# Reading side-chain swaps in a minibinder against Gsp

The target is Gsp, a bacterial 4′-phosphopantetheinyl transferase.

Target sequence: MTLTFQNKSFINTLTSKPGIIIWYSRIPDILRSIVSNSKYHHIRPQANEIFKKEDFICPVFSKEEINTINGFKALKKQIEWISGRYLIKQMVQHIFLKTTPLDHITLSYLDQGAPYVTNCPDIPISLSHSNDYTTVACCKNKHQTIGIDIEKITKKPDIFFLKTAFTQNEILNLKDNAAHIFKNWTIKEAYLKYIKKGFNESLHKVEVINNEIVHNQKKINVDVYSTFLNEYVLSLISD

Starting binder sequence: MAEKYWKAIDEIMKKYGSPPEEAARPLGYFVTMIEEKEAEIKANPNNEEAKAMLKFLQEKFDELVVEYKKELDGEIN

Predicted complex (target, then binder):
């Protein structure tokens, strides 16, 4: 059985500009979609027990991926991994690999940790999740680069978080409210994913002020996209 | 030096199968700050503010690693 995208009401679409496609969805809705094709859809057990006992997710995941899924000890990590992979595979199939079964679309990581689709490694992709949401993005122009981040807006961070995450110049420009702080944080996170250096770049070498990025004291010419989604903020950096 | 912290992040990423940047992202930020404070202290051994922040960062990294290992092994959930 091949799971293909056809008007799935739980997948939301955004476009920051032509050629960049963003999908986001609630993780529980993704899991419900995956389980709905099994005899267990009336039972609400832990997903780990379902996936270990039944091979009904084979249409979405390869044998190697199922082994990975079954190897997670923590349920939270398992469902985050499943949800992100489900969403990116659906997106890549819908846009680029329309005749490739989902279980034949696989992902790997560069040495710095950035993900890529092994079938079409030149397609720019980025993924993020926070609490109950997962988001994926791709770019139709293979010569562009993207980075995406989503964060649940919680209480205003304390001074230690601010000093860890931001430079003094950034702190002086932050508004005293959680939404603005988390917006600037997601822009910085998305930019760090965009440059694909993994965790080898210092947070204090990147400044985000008024949606402009300065990296190593040089102004960076990139598009900054941000939007609020209920209790969440989503940011995307692109060429 | 900070090599032990990078090794801990690498072990988490390899063992638990999450995307490397997603699983290690919060820990990486603490390690890069630890490196910065170590360099500041090396340049000025009398920088007591940097020493206090370094201690804070090291303690928070250790706490975060313990919390993540418990969550990943299912001990908390």
């Amino acid at each position: 059985m091949t799971l293909t995208f056809q008007n799935k009401s739980f997948i939301n679409t955004l476009t920051s500009k032509p050629g960049i496609i963003i999908w986001y969805s609630r993780i529980p809705d993704i899991l419900r979609s995956i389980v709905s094709n099994s005899k267990y859809h009336h039972i609400r057990p832990q997903a780990n027990e379902i996936f270990k006992k039944e091979d009904f997710i084979c249409p979405v995941f390869s044998k190697e991926e199922i082994n990975t899924i079954n190897g997670f000890k923590a349920l939270k990590k398992q469902i985050e991994w499943i949800s992100g992979r489900y969403l990116i595979k659906q997106m890549v199939q819908h846009i680029f690999l329309k005749t490739t079964p989902l279980d034949h679309i696989t992902l790997s990581y560069l040495d710095q940790g950035a993900p890529y689709v092994t079938n079409c490694p030149d397609i720019p992709i980025s993924l993020s999740h926070s609490n109950d949401y997962t988001t994926v993005a791709c770019c139709k122009n293979k010569h562009q680069t993207i980075g995406i981040d989503i964060e649940k807006i919680t209480k205003k961070p304390d001074i230690f978080f601010l000093k860890t995450a931001f430079t003094q110049n950034e702190i002086l420009n932050l508004k005293d409210n959680a939404a603005h702080i988390f917006k600037n944080w997601t822009i910085k996170e998305a930019y760090l994913k965009y440059i694909k250096k993994g965790f080898n770049e210092s947070l204090h070498k990147v400044e985000v002020i008024n949606n402009e990025i300065v990296h190593n004291q040089k102004k960076i010419n990139v598009d900054v996209y941000s939007t609020f989604l209920n209790e969440y903020v989503l940011s995307l950096i692109s060429d | 030096m900070a090599e032990k912290y990078w090794k801990a992040i690498d072990e988490i990423m390899k063992k638990y199968g999450s995307p490397p940047e997603e699983a290690a992202r919060p820990l990486g930020y603490f390690v890069t700050m630890i490196e910065e404070k170590e360099a500041e202290i090396k340049a000025n051994p009398n920088n007591e503010e940097a020493k206090a922040m370094l201690k804070f960062l090291q303690e928070k990294f250790d706490e975060l690693v313990v919390e993540y290992k418990k969550e990943l092994d299912g001990e908390i959930n």

All structures and outcomes here are computed rather than measured, with each swap judged by how a structure prediction model scores the interface.

## 1. P20V+E71W

P20V+E71W is inferior to the starting design by the score and is dropped. The binder loses a rigid loop proline, and a charged residue in helix 3 becomes a bulky aromatic one. Neither design is placed reliably on the target, so contacts cannot explain the decline.

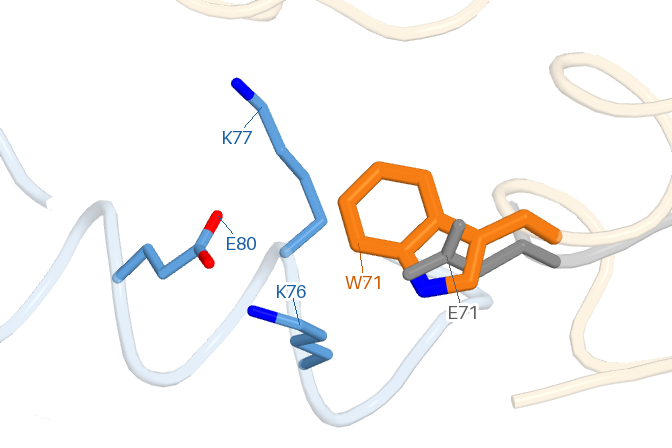
E71W is shown with the old side chain in gray, the new one in orange, and target Lys76, Lys77 and Glu80 in blue. Throughout, dashed lines are the polar contacts of just the one model drawn; the text goes by what most predictions agree on, which may be fewer bonds.

## 2. G17A+E71D

With G17A+E71D, the score hardly moves, and the start is retained. In the binder's first loop, the new methyl group of Ala17 rests against target Phe72, while the shorter acid Asp71 meets target Ala74. These small contacts bring no evident advantage.

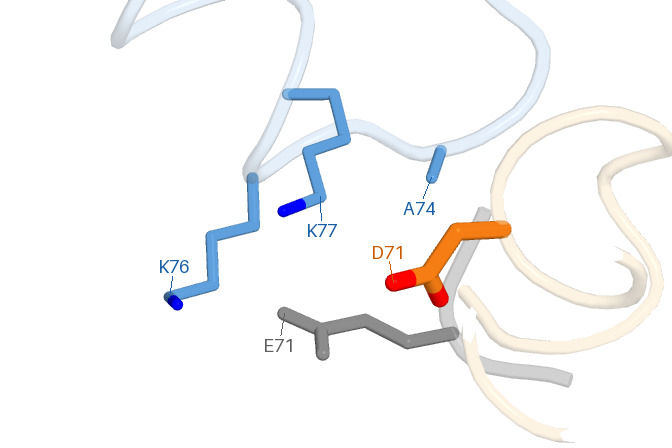
E71D appears with target Ala74, Lys76 and Lys77.

## 3. P20K+E36K

The variant P20K+E36K is expected to be a weaker binder than the start and is set aside. Lysines in the loop and helix 2 make the binder more positive, which might suit this lysine-rich target poorly, but there is no dependable pose to check that against.

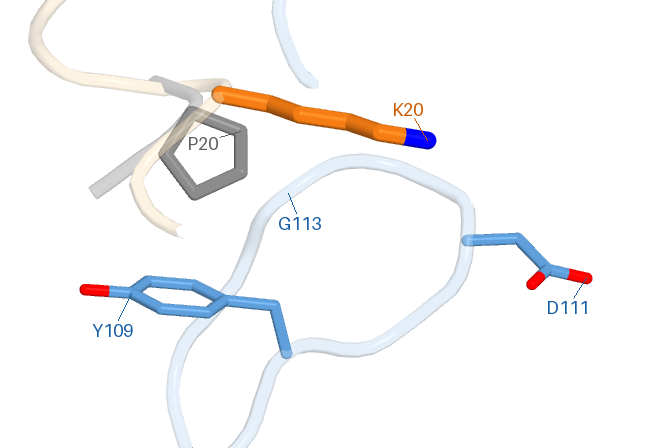
P20K is drawn with target Tyr109, Asp111 and Gly113.

## 4. E22S+G28N+F56V

By the score, E22S+G28N+F56V is inferior to the start, so it is not kept. The binder gives up a loop charge, gains a polar side chain in helix 2, and takes on valine, a relatively poor helix former, in helix 3. Its placement is too uncertain to blame any one swap.

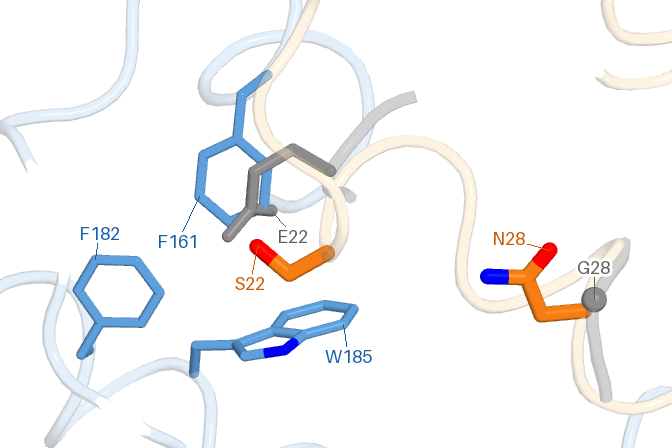
E22S+G28N is shown with target Phe161, Phe182 and Trp185, with the old binder overlaid on the new pose.

## 5. R25M+F30T

R25M+F30T scores about level with the start, which remains the best design so far. Both swaps lie in binder helix 2. Met25 makes a hydrophobic contact with target Leu192, whereas the small, polar Thr30 finds no consistent partner. A gain and a loss may cancel, or neither swap may matter much.

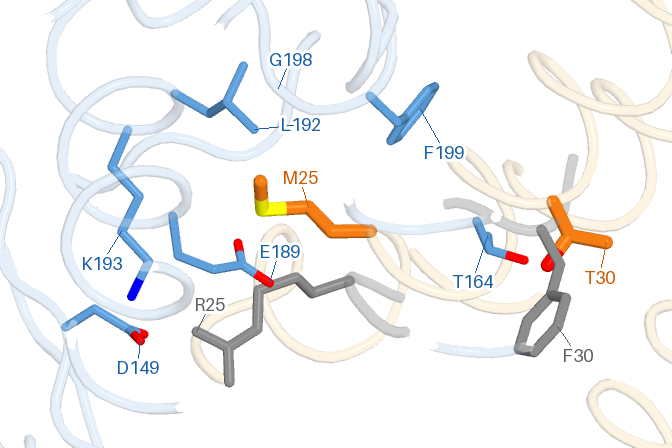
R25M+F30T is drawn among target residues including Thr164, Glu189, Leu192 and Phe199.

## 6. E22R+Y29I+L72I

Weaker binding is predicted for E22R+Y29I+L72I, and the start stays. The swaps reverse a charge in the binder's loop, remove an aromatic ring from helix 2, and put beta-branched isoleucine into helices 2 and 3. Any of these could be costly, but no trustworthy contacts tell them apart.

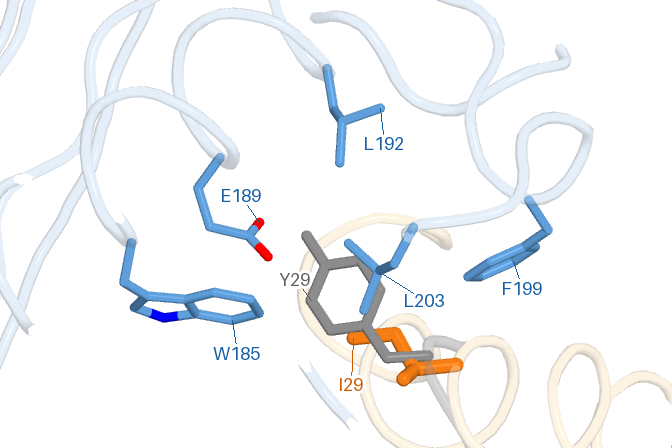
Y29I appears with target Trp185, Glu189, Leu192, Phe199 and Leu203.

## 7. E22S+F30L

The pair E22S+F30L is inferior to the start by the score and is discarded. The binder loses its acid at loop position 22 and a ring in helix 2, and its pose stays unresolved. Every variant so far lacking binder Glu22 has fared worse, though always with other swaps present.

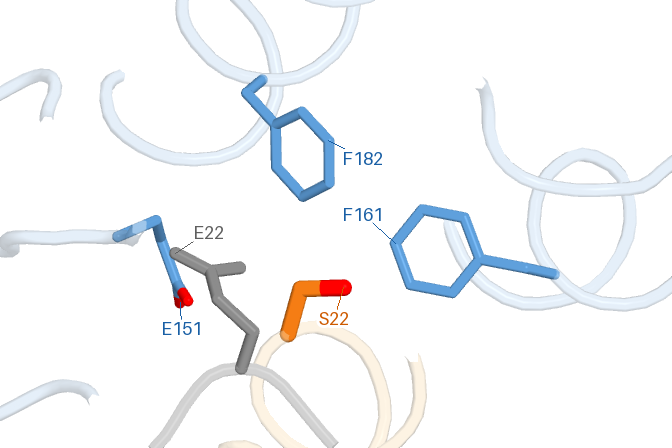
E22S is shown with target Glu151, Phe161 and Phe182, with the old binder superimposed on the new pose.

## 8. Y29F+M33L

Y29F+M33L leaves predicted binding essentially unchanged and is not carried forward. Both are conservative swaps in binder helix 2: one removes a hydroxyl from a ring, and the other exchanges a flexible hydrophobic side chain for a branched one. The model still cannot settle where the binder sits.

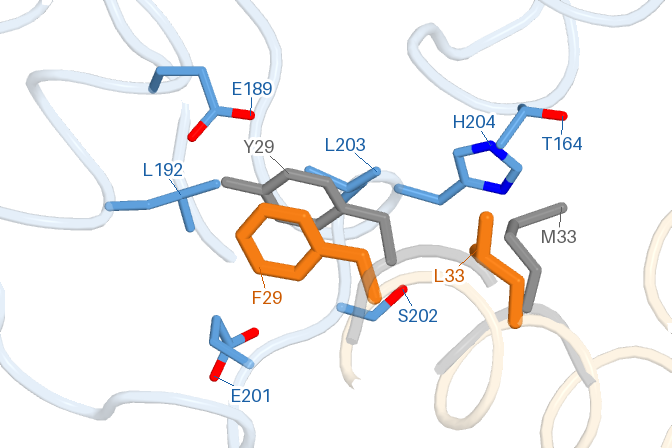
Y29F+M33L is drawn with target residues including Thr164, Glu189, Leu192 and His204.

## 9. Y16W+E22M+L72W

The score barely separates Y16W+E22M+L72W from the start, which is retained. Large rings in binder helices 1 and 3 and a methionine in the loop add hydrophobic surface without producing a convincing pose. Binder Glu22 is absent here too, so losing it does not always bring a net penalty.

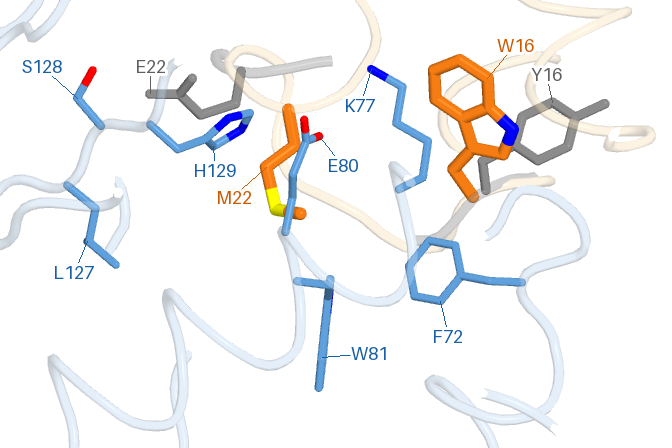
Y16W+E22M appears with target residues including Phe72, Lys77, Glu80 and Trp81.

## 10. Y29V+F56Y

Y29V+F56Y is expected to bind about as well as the start and is not adopted. Binder helix 2 loses a large ring while helix 3 gains a hydroxyl. With both designs poorly placed, a tie says little about whether these positions would matter in a well-formed interface.

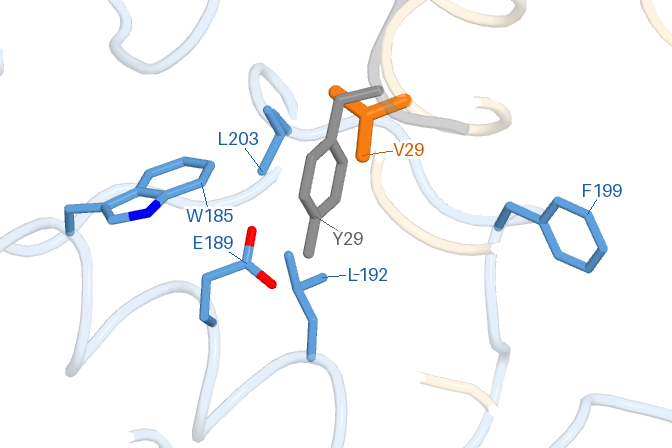
Y29V is shown with target Trp185, Glu189, Leu192, Phe199 and Leu203.

## 11. E22R+E36D+G74L

E22R+E36D+G74L comes out inferior by the score, leaving the start as the best design so far. Besides reversing a loop charge, it puts aspartate, which favors helices less than glutamate, into binder helix 2 and removes a flexible glycine from the tail. No reliable contacts are available to explain the result.

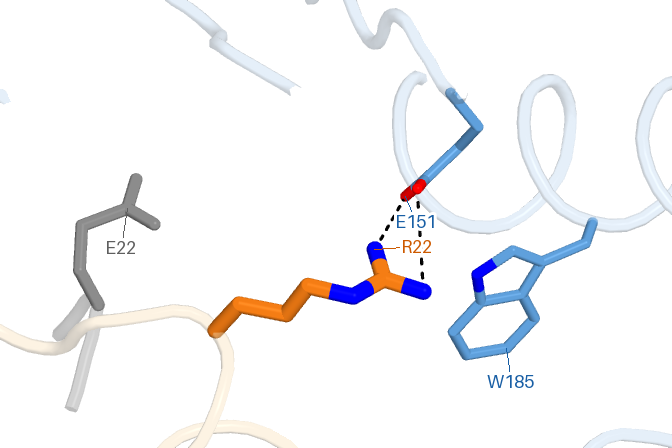
E22R is drawn with target Glu151 and Trp185, with the old binder laid over the new pose.

## 12. E21Q+M33L

E21Q+M33L is superior to the start by the score and becomes the best design so far. Where the start had no settled placement, binder Gln21 in the loop now lies against target Gly113, and binder Leu33 in helix 2 sits against target Thr164 and His204.

Leucine favors helices and has fewer conformations than methionine, which may help it seat there. However, M33L brought no net gain alongside Y29F in variant 8. Either E21Q contributes here or Y29F masked a benefit there, so neither swap earns sole credit.

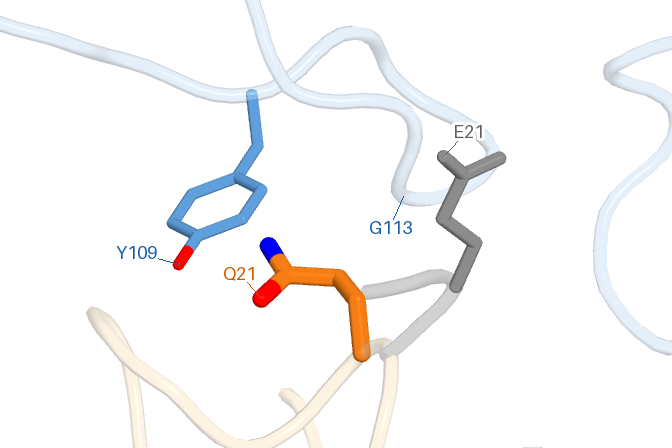
E21Q appears with target Tyr109 and Gly113, with the old binder overlaid on the new pose.

## 13. S18L+F56M

Adding S18L+F56M gives what is expected to be a much stronger binder than variant 12, and both swaps are carried forward. In the binder's loop, Ser18 only grazed target Thr68, Trp81 and Tyr109. Leu18 instead nestles against target Phe72 and Lys77, where an aromatic ring and the hydrocarbon stretch of a lysine plausibly suit a larger nonpolar side chain. In helix 3, binder Met56 keeps the contact that Phe56 had with target Phe160.

The whole pose also shifts. Binder Tyr16 gains a backbone-to-backbone hydrogen bond with target Lys73, and binder Thr32 hydrogen bonds to the backbone of target Phe199 and touches Glu201. Binder Met53 leaves target Lys163, and binder Glu71 loses its salt bridge to target Lys77. The contacts make Leu18 an attractive explanation, but the gain belongs to the pair.

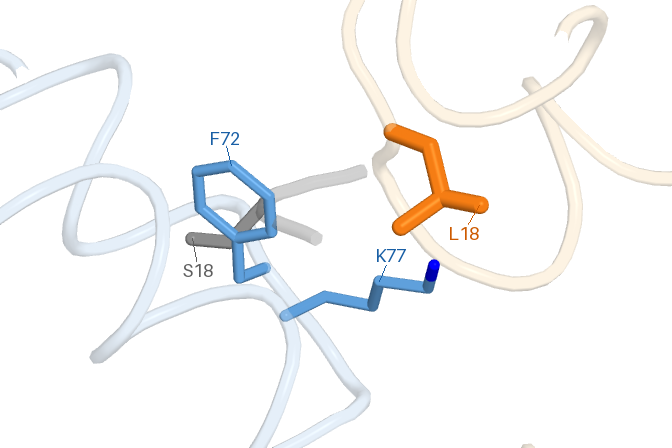
S18L is shown with target Phe72 and Lys77, with the old binder superimposed on the new pose.

## 14. T32L+M56F

By the score, T32L+M56F is far inferior to variant 13 and is rejected. In helix 2, binder Thr32 had a hydrogen bond to the backbone of target Phe199 and lay against Glu201 and Ser202. Leu32 still touches this target loop, at Phe199, Asn200 and Glu201, but has no hydroxyl, and the bond disappears. Covering a polar backbone group without offering it a partner is a likely cost.

The restored binder Phe56 reaches target Lys163 as well as Phe160, while binder Glu75 loses a backbone hydrogen bond to target Leu75. Because M56F also undoes part of variant 13, the fall cannot be assigned to position 32 alone.

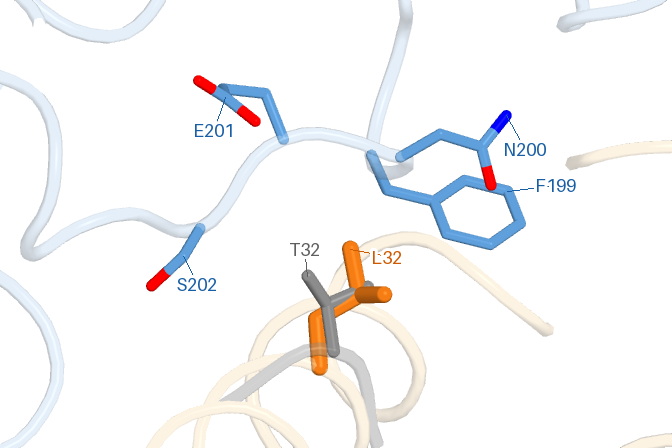
T32L is drawn with target Phe199, Asn200, Glu201 and Ser202.

## 15. Y16G+K37R

Much weaker binding is expected from Y16G+K37R, so variant 13 remains the best design so far. Binder Tyr16, in helix 1, had a backbone hydrogen bond with target Lys73, whereas Gly16 keeps no lasting target contact. Glycine has the backbone atoms to make that bond, so the loss may reflect a looser helix end and adjoining loop. Consistent with this, binder Pro19 moves from target Phe72 to Tyr109.

In helix 2, binder Arg37 merely brushes target His204, as Lys37 did. That makes Y16G the likelier cause, although it is not tested alone.

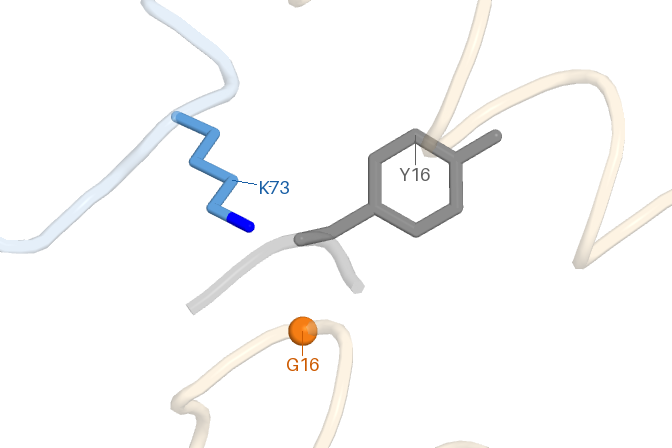
Y16G appears with target Lys73.

## 16. P19D+Q21E

P19D+Q21E is inferior to variant 13 by a wide margin in the score and is not kept. Locally, the loop's new contacts look appealing. Binder Pro19 rested on target Phe72, while Asp19 hydrogen bonds to target Trp81 and Tyr109 and forms a salt bridge with Arg85. Binder position 21, now glutamate, moves from target Tyr109 and Gly113 to Lys193.

The pose shifts, however, and binder Tyr16, Leu18 and Phe30 lose their respective contacts with target Lys73, Lys77 and Thr164. Proline may have held the loop in a shape that supported them. New polar bonds need not repay what a rearrangement costs elsewhere.

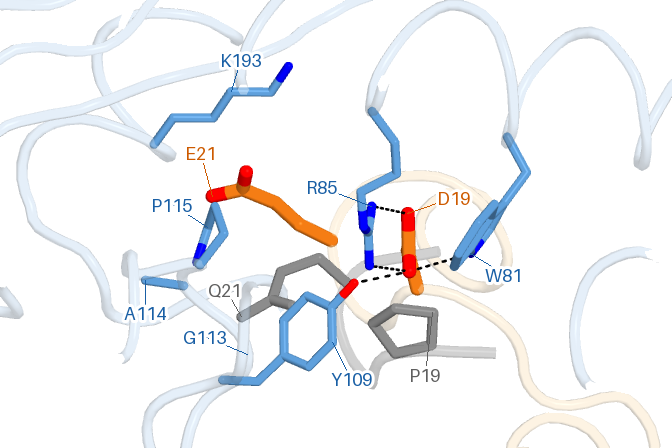
P19D+Q21E is shown with target residues including Trp81, Arg85, Tyr109 and Lys193, with the old binder laid over the new pose.

## 17. Q21E+A23G+A24P

Q21E+A23G+A24P is expected to be a stronger binder than variant 13, and all three loop swaps are kept. Binder Gln21 lay against target Tyr109 and Gly113. Glu21, the starting residue, keeps the Tyr109 contact, accepts a hydrogen bond from target Trp81 and forms a salt bridge with target Arg85. An acid thus reaches the site Asp19 occupied in variant 16, this time with Pro19 intact.

Binder Gly23 and Pro24 only skim target Phe199, where Ala24 made firmer contact and Ala23 had no steady partner, so any benefit from them probably lies in loop shape. Elsewhere, binder Arg25, Glu36 and Met53 gain contacts with target Phe199, Ser202 and Lys163, respectively, while binder Tyr68 and Glu75 lose some. Since Glu21 is also present in the start and variant 16, its value appears to depend on its surroundings.

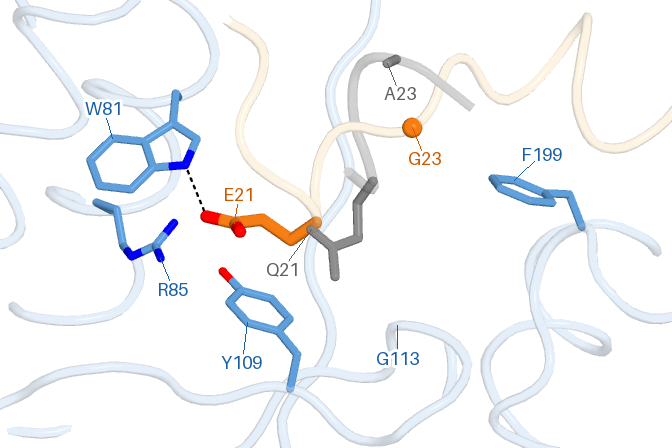
Q21E+A23G is drawn with target Trp81, Arg85, Tyr109, Gly113 and Phe199.

## What the predictions favor against Gsp

Variant 17 is the best design overall, differing from the start by S18L+A23G+A24P+M33L+F56M. It is far superior to the start by the score, and its interface is predicted with confidence.

Final binder sequence: MAEKYWKAIDEIMKKYGLPPEEGPRPLGYFVTLIEEKEAEIKANPNNEEAKAMLKMLQEKFDELVVEYKKELDGEIN

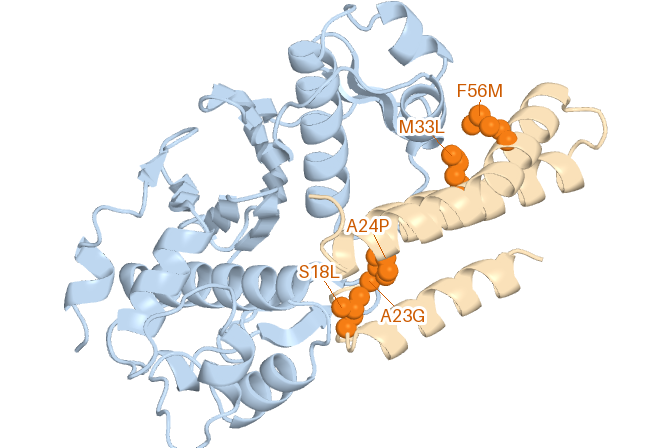
The final complex shows the target in pale blue and the binder in pale orange, with side chains that differ from the start as orange spheres.

In the binder's first loop, the predictions favor nonpolar residues followed by well-placed acids. Leu18 and Pro19 cover target Phe72, Glu21 pairs with target Trp81 and Arg85, and Glu22 forms a salt bridge with target Lys77. Just before the loop, binder Tyr16 holds the backbone of target Lys73.

Binder helix 2 supplies both packing and polar bonds. Its aromatic Tyr29 lies among target Trp185, Leu192, Phe199 and Leu203 and hydrogen bonds to target Glu189, which also pairs with binder Arg25. Hydrophobic Phe30 and Leu33 together cover target Phe160, Thr164 and His204, while the small, polar Thr32 bonds to the backbone of target Phe199. From helix 3, Met56 adds nonpolar contact with target Phe160. These preferences rest on modelled contacts and combined swaps, since no position is tested alone.

The predictions argue against variants that put glycine at binder position 16, replace Pro19 or Pro20, put serine or arginine at 22, or trade the hydroxyl at 32 for leucine. They favor a well-shaped loop that brings an acid to target Arg85 while preserving the neighboring hydrophobic contacts and backbone hydrogen bonds.